The target was the FlgN protein from Candidatus Kryptonia.

Target sequence: MKKFNSNTQLVQLIFDKLKEILELTLLIREMIVKEELETLPDHLSRREQKIEELSEFLNEFKKVKDKTMDPQRIRLEINAILDEVLKIDAENADNIREKMKRISEELNRLIERRKILNYLR

Starting antibody Fv: VH: QVQLVQSGAEVKKPGASVKVSCKASGYSFTGYNMHWVRQAPGQGLEWMGYIRPADGYTKYHQNFKDRVTMTRDTSISTAYMELSRLRSDDTAVYYCAREEYSDYRDNKLEYWGQGTTVTVSS VL: DIVMSQSPSSLSASVGDRVTITCKSSQSVTLSLDGKNRLAWYQQKPGKSPKLLIYWASTRASGVPDRFSGSGSGTDFTLTISSLQPEDFATYYCQQRYGSYTFGQGTKLEIK

Here is the predicted structure of the unmutated complex.
């Protein structure tokens, strides 16, 4: 079990992890927008690992927040970054849903065109 | 075009509740957070909270968290704000406002409803 | 919660004047991760919904004239109108968007 040498180290680990999660979330957005979906499951899995690590750090922060300098400011900034991540992820989910709907509609048009062509034979 | 159309004016007695609706059109309702902002007569703008329509997550200003409930019905692209235990100082125009995105989310409220006047009088 | 204070609460000016409105937050509204200021400015005319002018403290919204400019960082922000036009007489609000979304109390700009 790894020990934290100071509350400053724990706070730094939290912000480093938040940055990694935000950057990966933005990369996932780019992949969805560009329809570069082959490695999307791998990137989603990697982000889930980082979110789990963040959750562990946040649980430790709750135990020591009264011993850190300006814990209200630290909590405010953590929440601001998380809010940004969640808003981007809602956009990601909506964009994926829209692209899946478009693909399904195109497939249905191709199926109906093939039925018409077979009829005319 | 983005449009936000709110429900009509309401007159309520102290202690009652009011539920204001905001019907969205011209965009994907679930992709954008919806904010509620009120303005008492002759006063400034007061942020009340927002709802994320995709999953129903809400964030309320501390002054309202015990009395406000924000909901949505995604099947009709409509957001709702309900304020309970009304007082005379809840008399205001209530606005819905949608976030606009560019590179980062939620740096601006670009689209606003027309406002709903709620009057609380004994 | 972050408190936003505007100054002045009202002012009178003539067409063609340069006007400066200030907004001060009780805590920094600069997100340390990206260095960007979560601060917006809105214009509101009587009986109308607010209109976005500036976001990220200094970026003009689409269709907003060049005479409107924003500046500042951290806790201190300024909206400047370089040459007032008749349509600029309105009430102006700043809003922080750093984890919450509180407004300043407003600055009413009246014709002299």
């Amino acid at each position: 079990m790894k020990k934290f040498n100071s509350n400053t180290q724990l706070v730094q680990l939290i912000f480093d992890k938040l940055k990694e999660i935000l950057e990966l979330t933005l990369l996932i957005r780019e992949m969805i927008v560009k329809e570069e979906l082959e490695t999307l499951p791998d990137h989603l899995s990697r982000r889930e690992q980082k979110i789990e690590e963040l959750s562990e750090f946040l649980n430790e922060f709750k135990k020591v927040k009264d011993k850190t300098m300006d814990p209200q400011r630290i909590r405010l900034e953590i929440n601001a970054i998380l809010d940004e991540v969640l808003k981007i992820d809602a956009e990601n989910a909506d964009n994926i849903r829209e692209k899946m709907k478009r693909i399904s509609e195109e497939l249905n048009r191709l199926i109906e065109r093939r039925k018409i062509l077979n009829y005319l034979r | 075009q983005v449009q936000l159309v709110q429900s009509g004016a309401e007159v309520k007695k102290p202690g009652a509740s009011v539920k204001v609706s905001c019907k969205a059109s011209g965009y994907s309702f679930t992709g954008y957070n919806m904010h509620w902002v009120r303005q008492a007569p002759g006063q400034g703008l007061e942020w009340m909270g927002y709802i994320r329509p995709a999953d129903g997550y809400t964030k309320y200003h501390q002054n309202f968290k015990d009395r406000v409930t924000m909901t949505r019905d995604t099947s009709i692209s409509t957001a709702y704000m309900e304020l309970s235990r009304l007082r005379s100082d809840d008399t205001a125009v209530y606005y819905c406002a949608r976030e606009e995105y560019s590179d980062y989310r939620d740096n601006k409220l670009e689209y606003w409803g027309q406002g709903t006047t709620v009057t609380v009088s004994s | 919660d972050i408190v936003m204070s505007q100054s002045p609460s009202s002012l009178s000016a003539s067409v063609g004047d340069r006007v400066t409105i200030t907004c001060k937050s009780s805590q920094s509204v600069t997100l340390s991760l990206d260095g960007k200021n979560r601060l917006a400015w809105y214009q509101q005319k009587p009986g109308k919904s607010p209109k976005l002018l500036i976001y990220w403290a200094s970026t003009r919204a689409s269709g907003v004239p060049d005479r409107f400019s924003g500046s500042g960082s951290g806790t201190d922000f300024t909206l400047t109108i370089s040459s007032l036009q008749p349509e600029d007489f309105a009430t102006y609000y700043c809003q922080q968007r750093y984890g919450s979304y509180t407004f300043g109390q407003g600055t009413k700009l009246e014709i002299k």

All structures and binding outcomes here are predictions, with no affinity measurements behind them.

The first trial made Y101V in CDR-L3 of VL (each chain is numbered sequentially), and it ranked lower than the starting design, which served as the initial reference. VL Tyr101 had hydrogen-bonded to target Asp83 and Lys87, whereas the variant could not be placed on the target with confidence. Valine has neither the reach nor the hydroxyl for those bonds, which probably accounted for the drop.

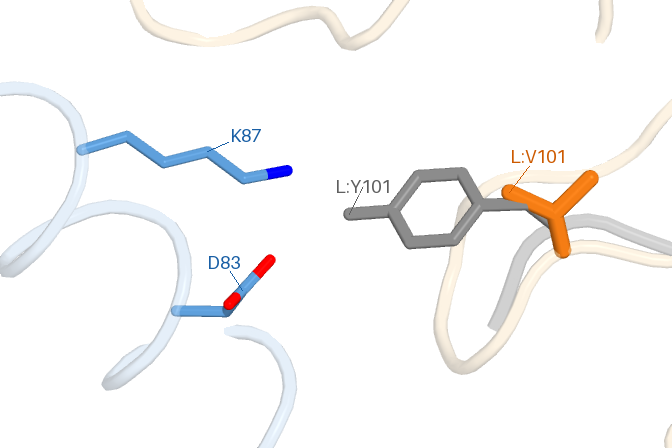
VL Y101V, laid onto the earlier design's pose near target Asp83 and Lys87, with the old side chain gray, the new one orange and target residues blue. Throughout, dashed lines are the polar contacts of just the one model drawn; the discussion ignores those that don't recur across predictions.

For VH G31L, in CDR-H1, the predicted effect was negative. The glycine had only grazed target Asp94, and with leucine no reliable complex emerged. The nearby VH Ser28 and Thr30 both hydrogen-bonded to that aspartate, so a bulky side chain may have crowded them or disturbed a backbone shape that suited glycine.

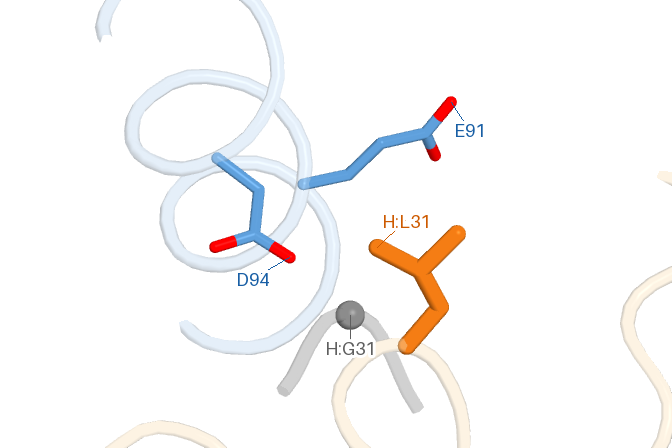
VH G31L beside target Glu91 and Asp94.

The CDR-H2 substitution VH Y50R was predicted to be deleterious. The tyrosine had hydrogen-bonded to target Asp83 and rested against Lys87; the arginine variant had no convincing binding mode. Although arginine could in principle pair with the aspartate, it would also bring a positive charge up to the lysine, plausibly a poor exchange for an aromatic ring.

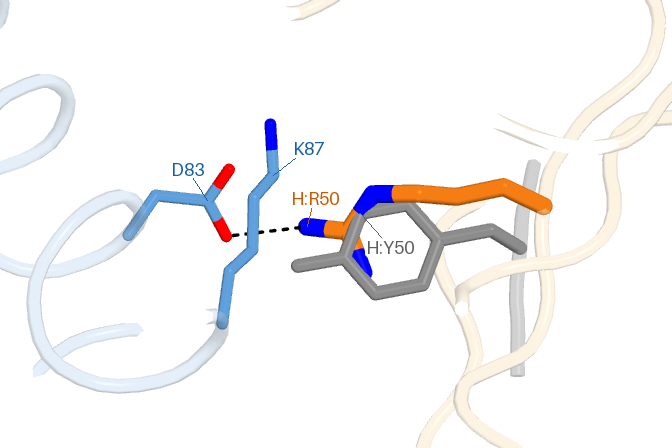
VH Y50R with target Asp83 and Lys87.

VL L31W, in CDR-L1, ranked below the reference. Leucine had lain against target Glu77 and Ile81, a helical turn apart, and tryptophan left the placement of the Fv uncertain. Since both side chains are hydrophobic, the likelier problem was the size or shape of the indole.

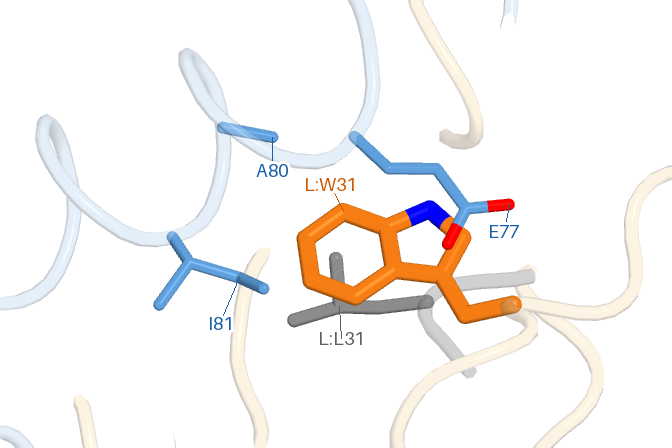
VL L31W near target Glu77, Ala80 and Ile81.

The fifth trial combined VH Y50R/VL Y98T, with a negative predicted effect. In CDR-L3, VL Tyr98 had stretched across target Arg73, Leu76, Glu77 and Ala80, hydrogen-bonding to both charged residues. Threonine could hardly cover the same surface, but there was no trustworthy complex to inspect. Because VH Y50R had already ranked lower alone, the threonine's share remained unknown.

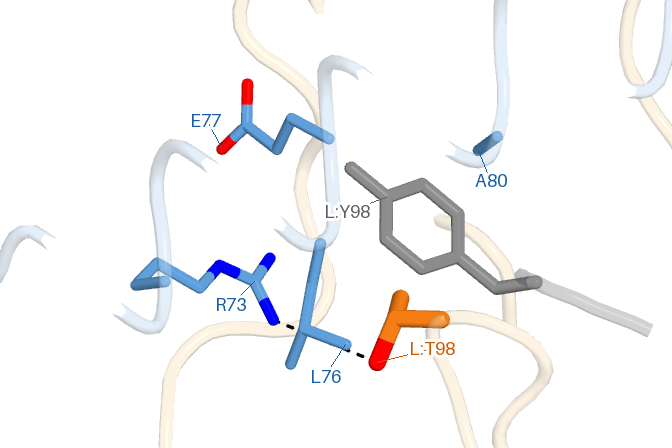
VL Y98T with target Arg73, Leu76, Glu77 and Ala80.

VH D106Y, in CDR-H3, ranked higher and became the reference. The aspartate had made no consistent contact, whereas tyrosine settled against target Lys87 and Ile88 and formed a backbone hydrogen bond with Glu84. Elsewhere in the loop, VH Tyr101 came to lie against target Glu91, and VH Tyr104 lost its contact with target Leu26. The gain probably came from covering the isoleucine and the lysine's aliphatic stem, perhaps helped by removing a negative charge near two glutamates.

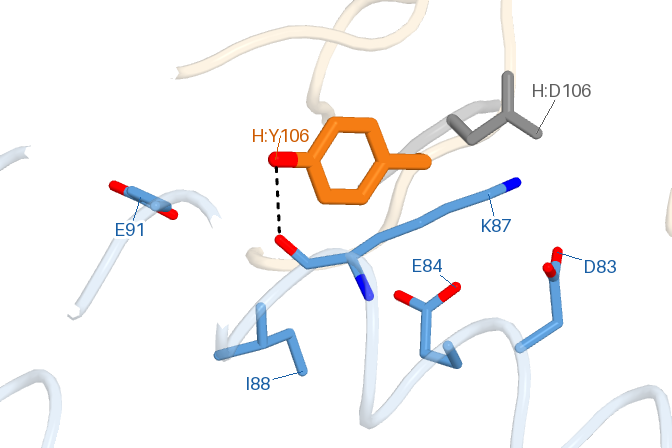
VH D106Y among target Asp83, Glu84, Lys87, Ile88 and Glu91.

On that background, VL L31G was predicted to be strongly deleterious. Glycine removed the side chain that had covered target Glu77 and Ile81, and no well-defined complex remained. It may also have loosened CDR-L1. Together with the tryptophan result, this suggested a site that needed filling with a side chain of moderate size.

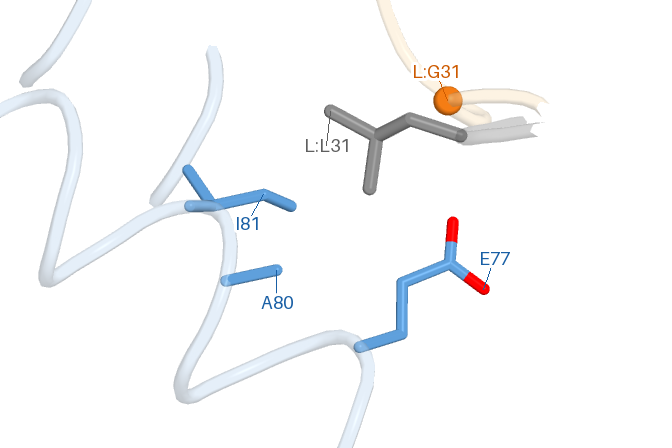
VL L31G, laid onto the earlier design's pose, with target Glu77, Ala80 and Ile81.

The pair VH Y106I/VL L31N ranked far lower. It took away the ring that had met target Lys87 and Ile88 and put a polar amide where leucine had touched target Glu77 and Ile81. The variant could not be positioned reliably, and either substitution, or both, could have been responsible.

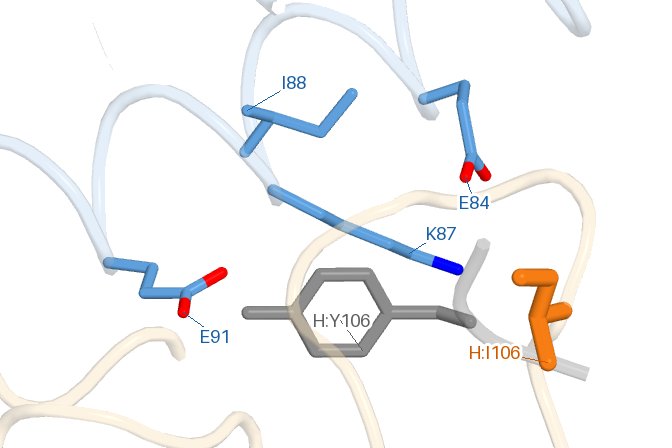
VH Y106I, superimposed on the earlier design's pose, with target Glu84, Lys87, Ile88 and Glu91.

With VL Y101F, the predicted effect was strongly negative. Phenylalanine kept the ring but lacked the hydroxyl needed to hydrogen-bond to target Asp83 and Lys87, and the binding mode became uncertain. As valine had also ranked lower, the simplest reading was that this position depended on tyrosine's polar tip, and that aromatic bulk alone was insufficient.

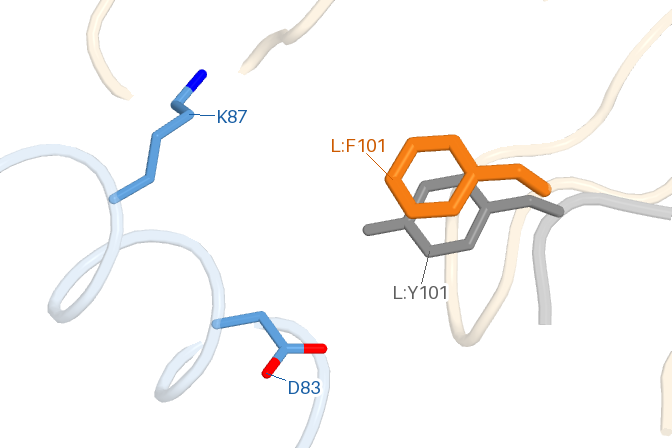
VL Y101F next to target Asp83 and Lys87.

The tenth trial, VL T59N/Y98L, was predicted to be beneficial, and both substitutions passed into the reference. VL position 59, in CDR-L2, had no persistent contact before or after. At VL position 98, tyrosine had touched target Arg73, Leu76 and Glu77 and hydrogen-bonded to the charged pair; leucine kept only the nonpolar contact with Leu76. Meanwhile, VL Thr30 gained a backbone hydrogen bond with target Arg73, VH Tyr101 replaced VH Tyr106 against target Lys87, and VH Arg52 lost contact with target Ala90. Leucine may have let the neighboring loops settle differently, but the contacts did not clearly explain the gain, and neither substitution was tested alone.

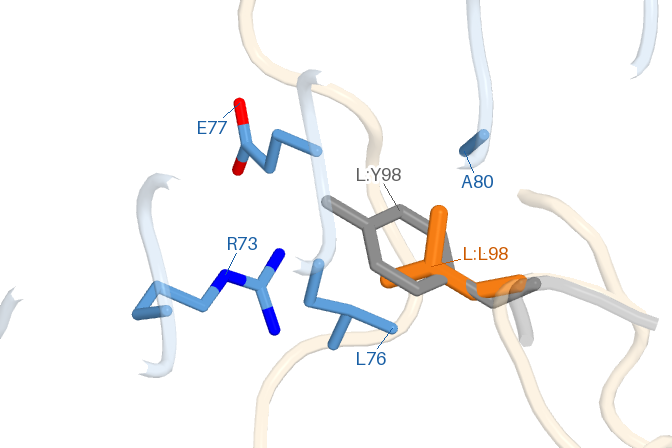
VL Y98L with target Arg73, Leu76, Glu77 and Ala80.

VH S28V/VL L31D ranked far below the new reference. Valine lacked the hydroxyl with which VH Ser28 had hydrogen-bonded to target Asp94, while aspartate put a negative charge where VL Leu31 had met target Glu77 and Ile81. Both changes looked chemically unfavorable, but no credible complex was obtained and their effects could not be separated.

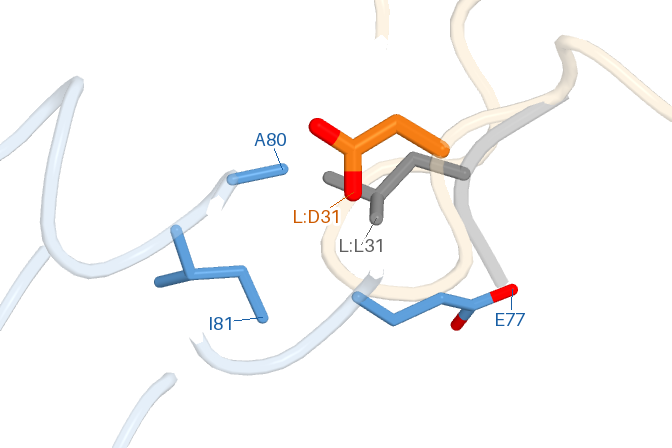
VL L31D, laid onto the earlier design's pose, near target Glu77, Ala80 and Ile81.

In CDR-L3, VL G99S was predicted to be neutral and was not kept. Serine made fuller contact with target Leu76, which glycine had merely brushed, but VL Asp34 now sat close to the like-charged target Glu84. A little extra packing may have been offset by repulsion, or neither may have mattered much.

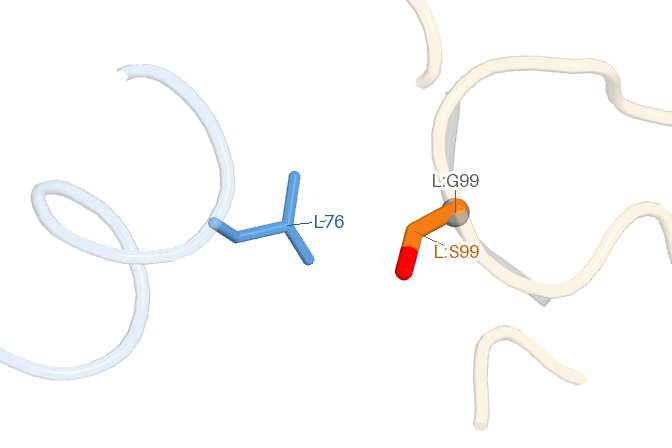
VL G99S beside target Leu76.

VH Y104K/VL R38Q had a positive predicted effect, and the pair was carried forward. In CDR-H3, VH Tyr104 had been back against target Leu26 in the reference; the lysine instead made a backbone hydrogen bond with target Arg29. In CDR-L1, VL Arg38 had formed a salt bridge with target Glu84, while glutamine made no lasting contact. VH Tyr106, however, now leaned on that glutamate and recovered a backbone hydrogen bond with it. VH Arg52 returned to target Ala90, and VH Tyr101 left target Lys87. Closer engagement of Glu84 by CDR-H3 may have outweighed the lost salt bridge, though neither substitution could be credited individually.

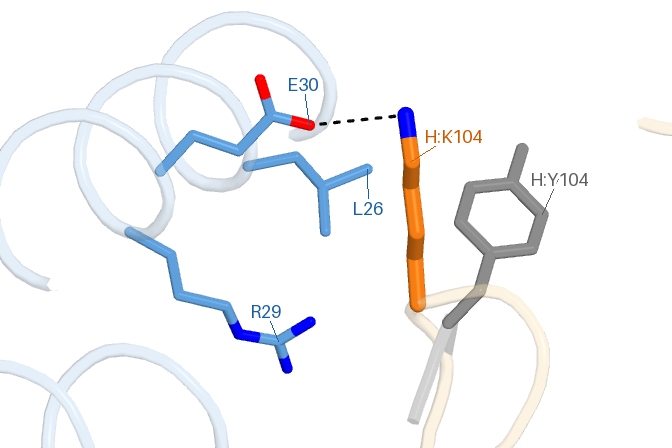
VH Y104K with target Leu26, Arg29 and Glu30.

VH E99V, at the base of CDR-H3, ranked lower. The glutamate had lain alongside target Lys87 and formed a salt bridge with it, whereas valine found no stable partner. VH Arg105 and Tyr106 also lost their packing against target Glu84, and the backbone hydrogen bond from Tyr106 went too. This suggested that the salt bridge helped hold the rest of the loop in place.

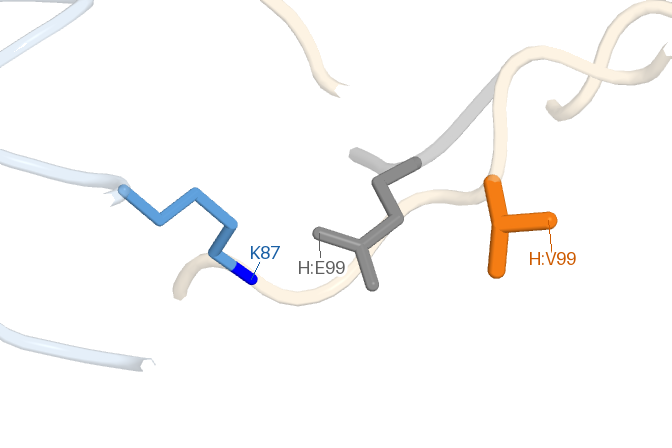
VH E99V near target Lys87.

The best design overall carried VH Y104K/D106Y and VL R38Q/T59N/Y98L. It ranked far higher than the start, and its interface was modelled with confidence.

Final design: VH: QVQLVQSGAEVKKPGASVKVSCKASGYSFTGYNMHWVRQAPGQGLEWMGYIRPADGYTKYHQNFKDRVTMTRDTSISTAYMELSRLRSDDTAVYYCAREEYSDKRYNKLEYWGQGTTVTVSS VL: DIVMSQSPSSLSASVGDRVTITCKSSQSVTLSLDGKNQLAWYQQKPGKSPKLLIYWASNRASGVPDRFSGSGSGTDFTLTISSLQPEDFATYYCQQRLGSYTFGQGTKLEIK

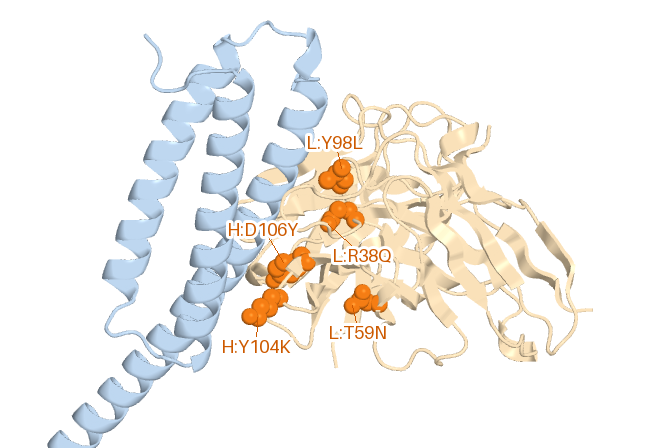
The whole final complex, with the target pale blue, the binder pale orange and side chains that differ from the start as orange spheres.

Taken together, the predictions favored a binder that followed the target's helical face from Arg73 to Arg97, with particular demands around Lys87. There they preferred an acidic side chain at VH position 99, a tyrosine with its hydroxyl at VL position 101, and tyrosine over aspartate at VH position 106. In the final model, VH Tyr106 covered target Glu84, Lys87 and Ile88 and hydrogen-bonded to Glu91, while VH Arg105 supplied a salt bridge to target Glu84.

Toward one end, the predictions favored a medium-sized aliphatic residue, VL Leu31, against target Glu77 and Ile81. At the other, the small hydroxyl side chains of VH Ser28 and Thr30 kept their hydrogen bonds to target Asp94. VL Leu98 on target Leu76 and VH Lys104 by target Arg29 were supported only as members of paired substitutions, as were VL Gln38 and Asn59.

The predictions argued against a bulky replacement for VH Gly31, arginine at VH position 50, and removal of the VH Glu99 carboxylate or the VL Tyr101 hydroxyl. At VL position 31 they disfavored a much larger or much smaller residue and, less certainly, a polar or acidic one.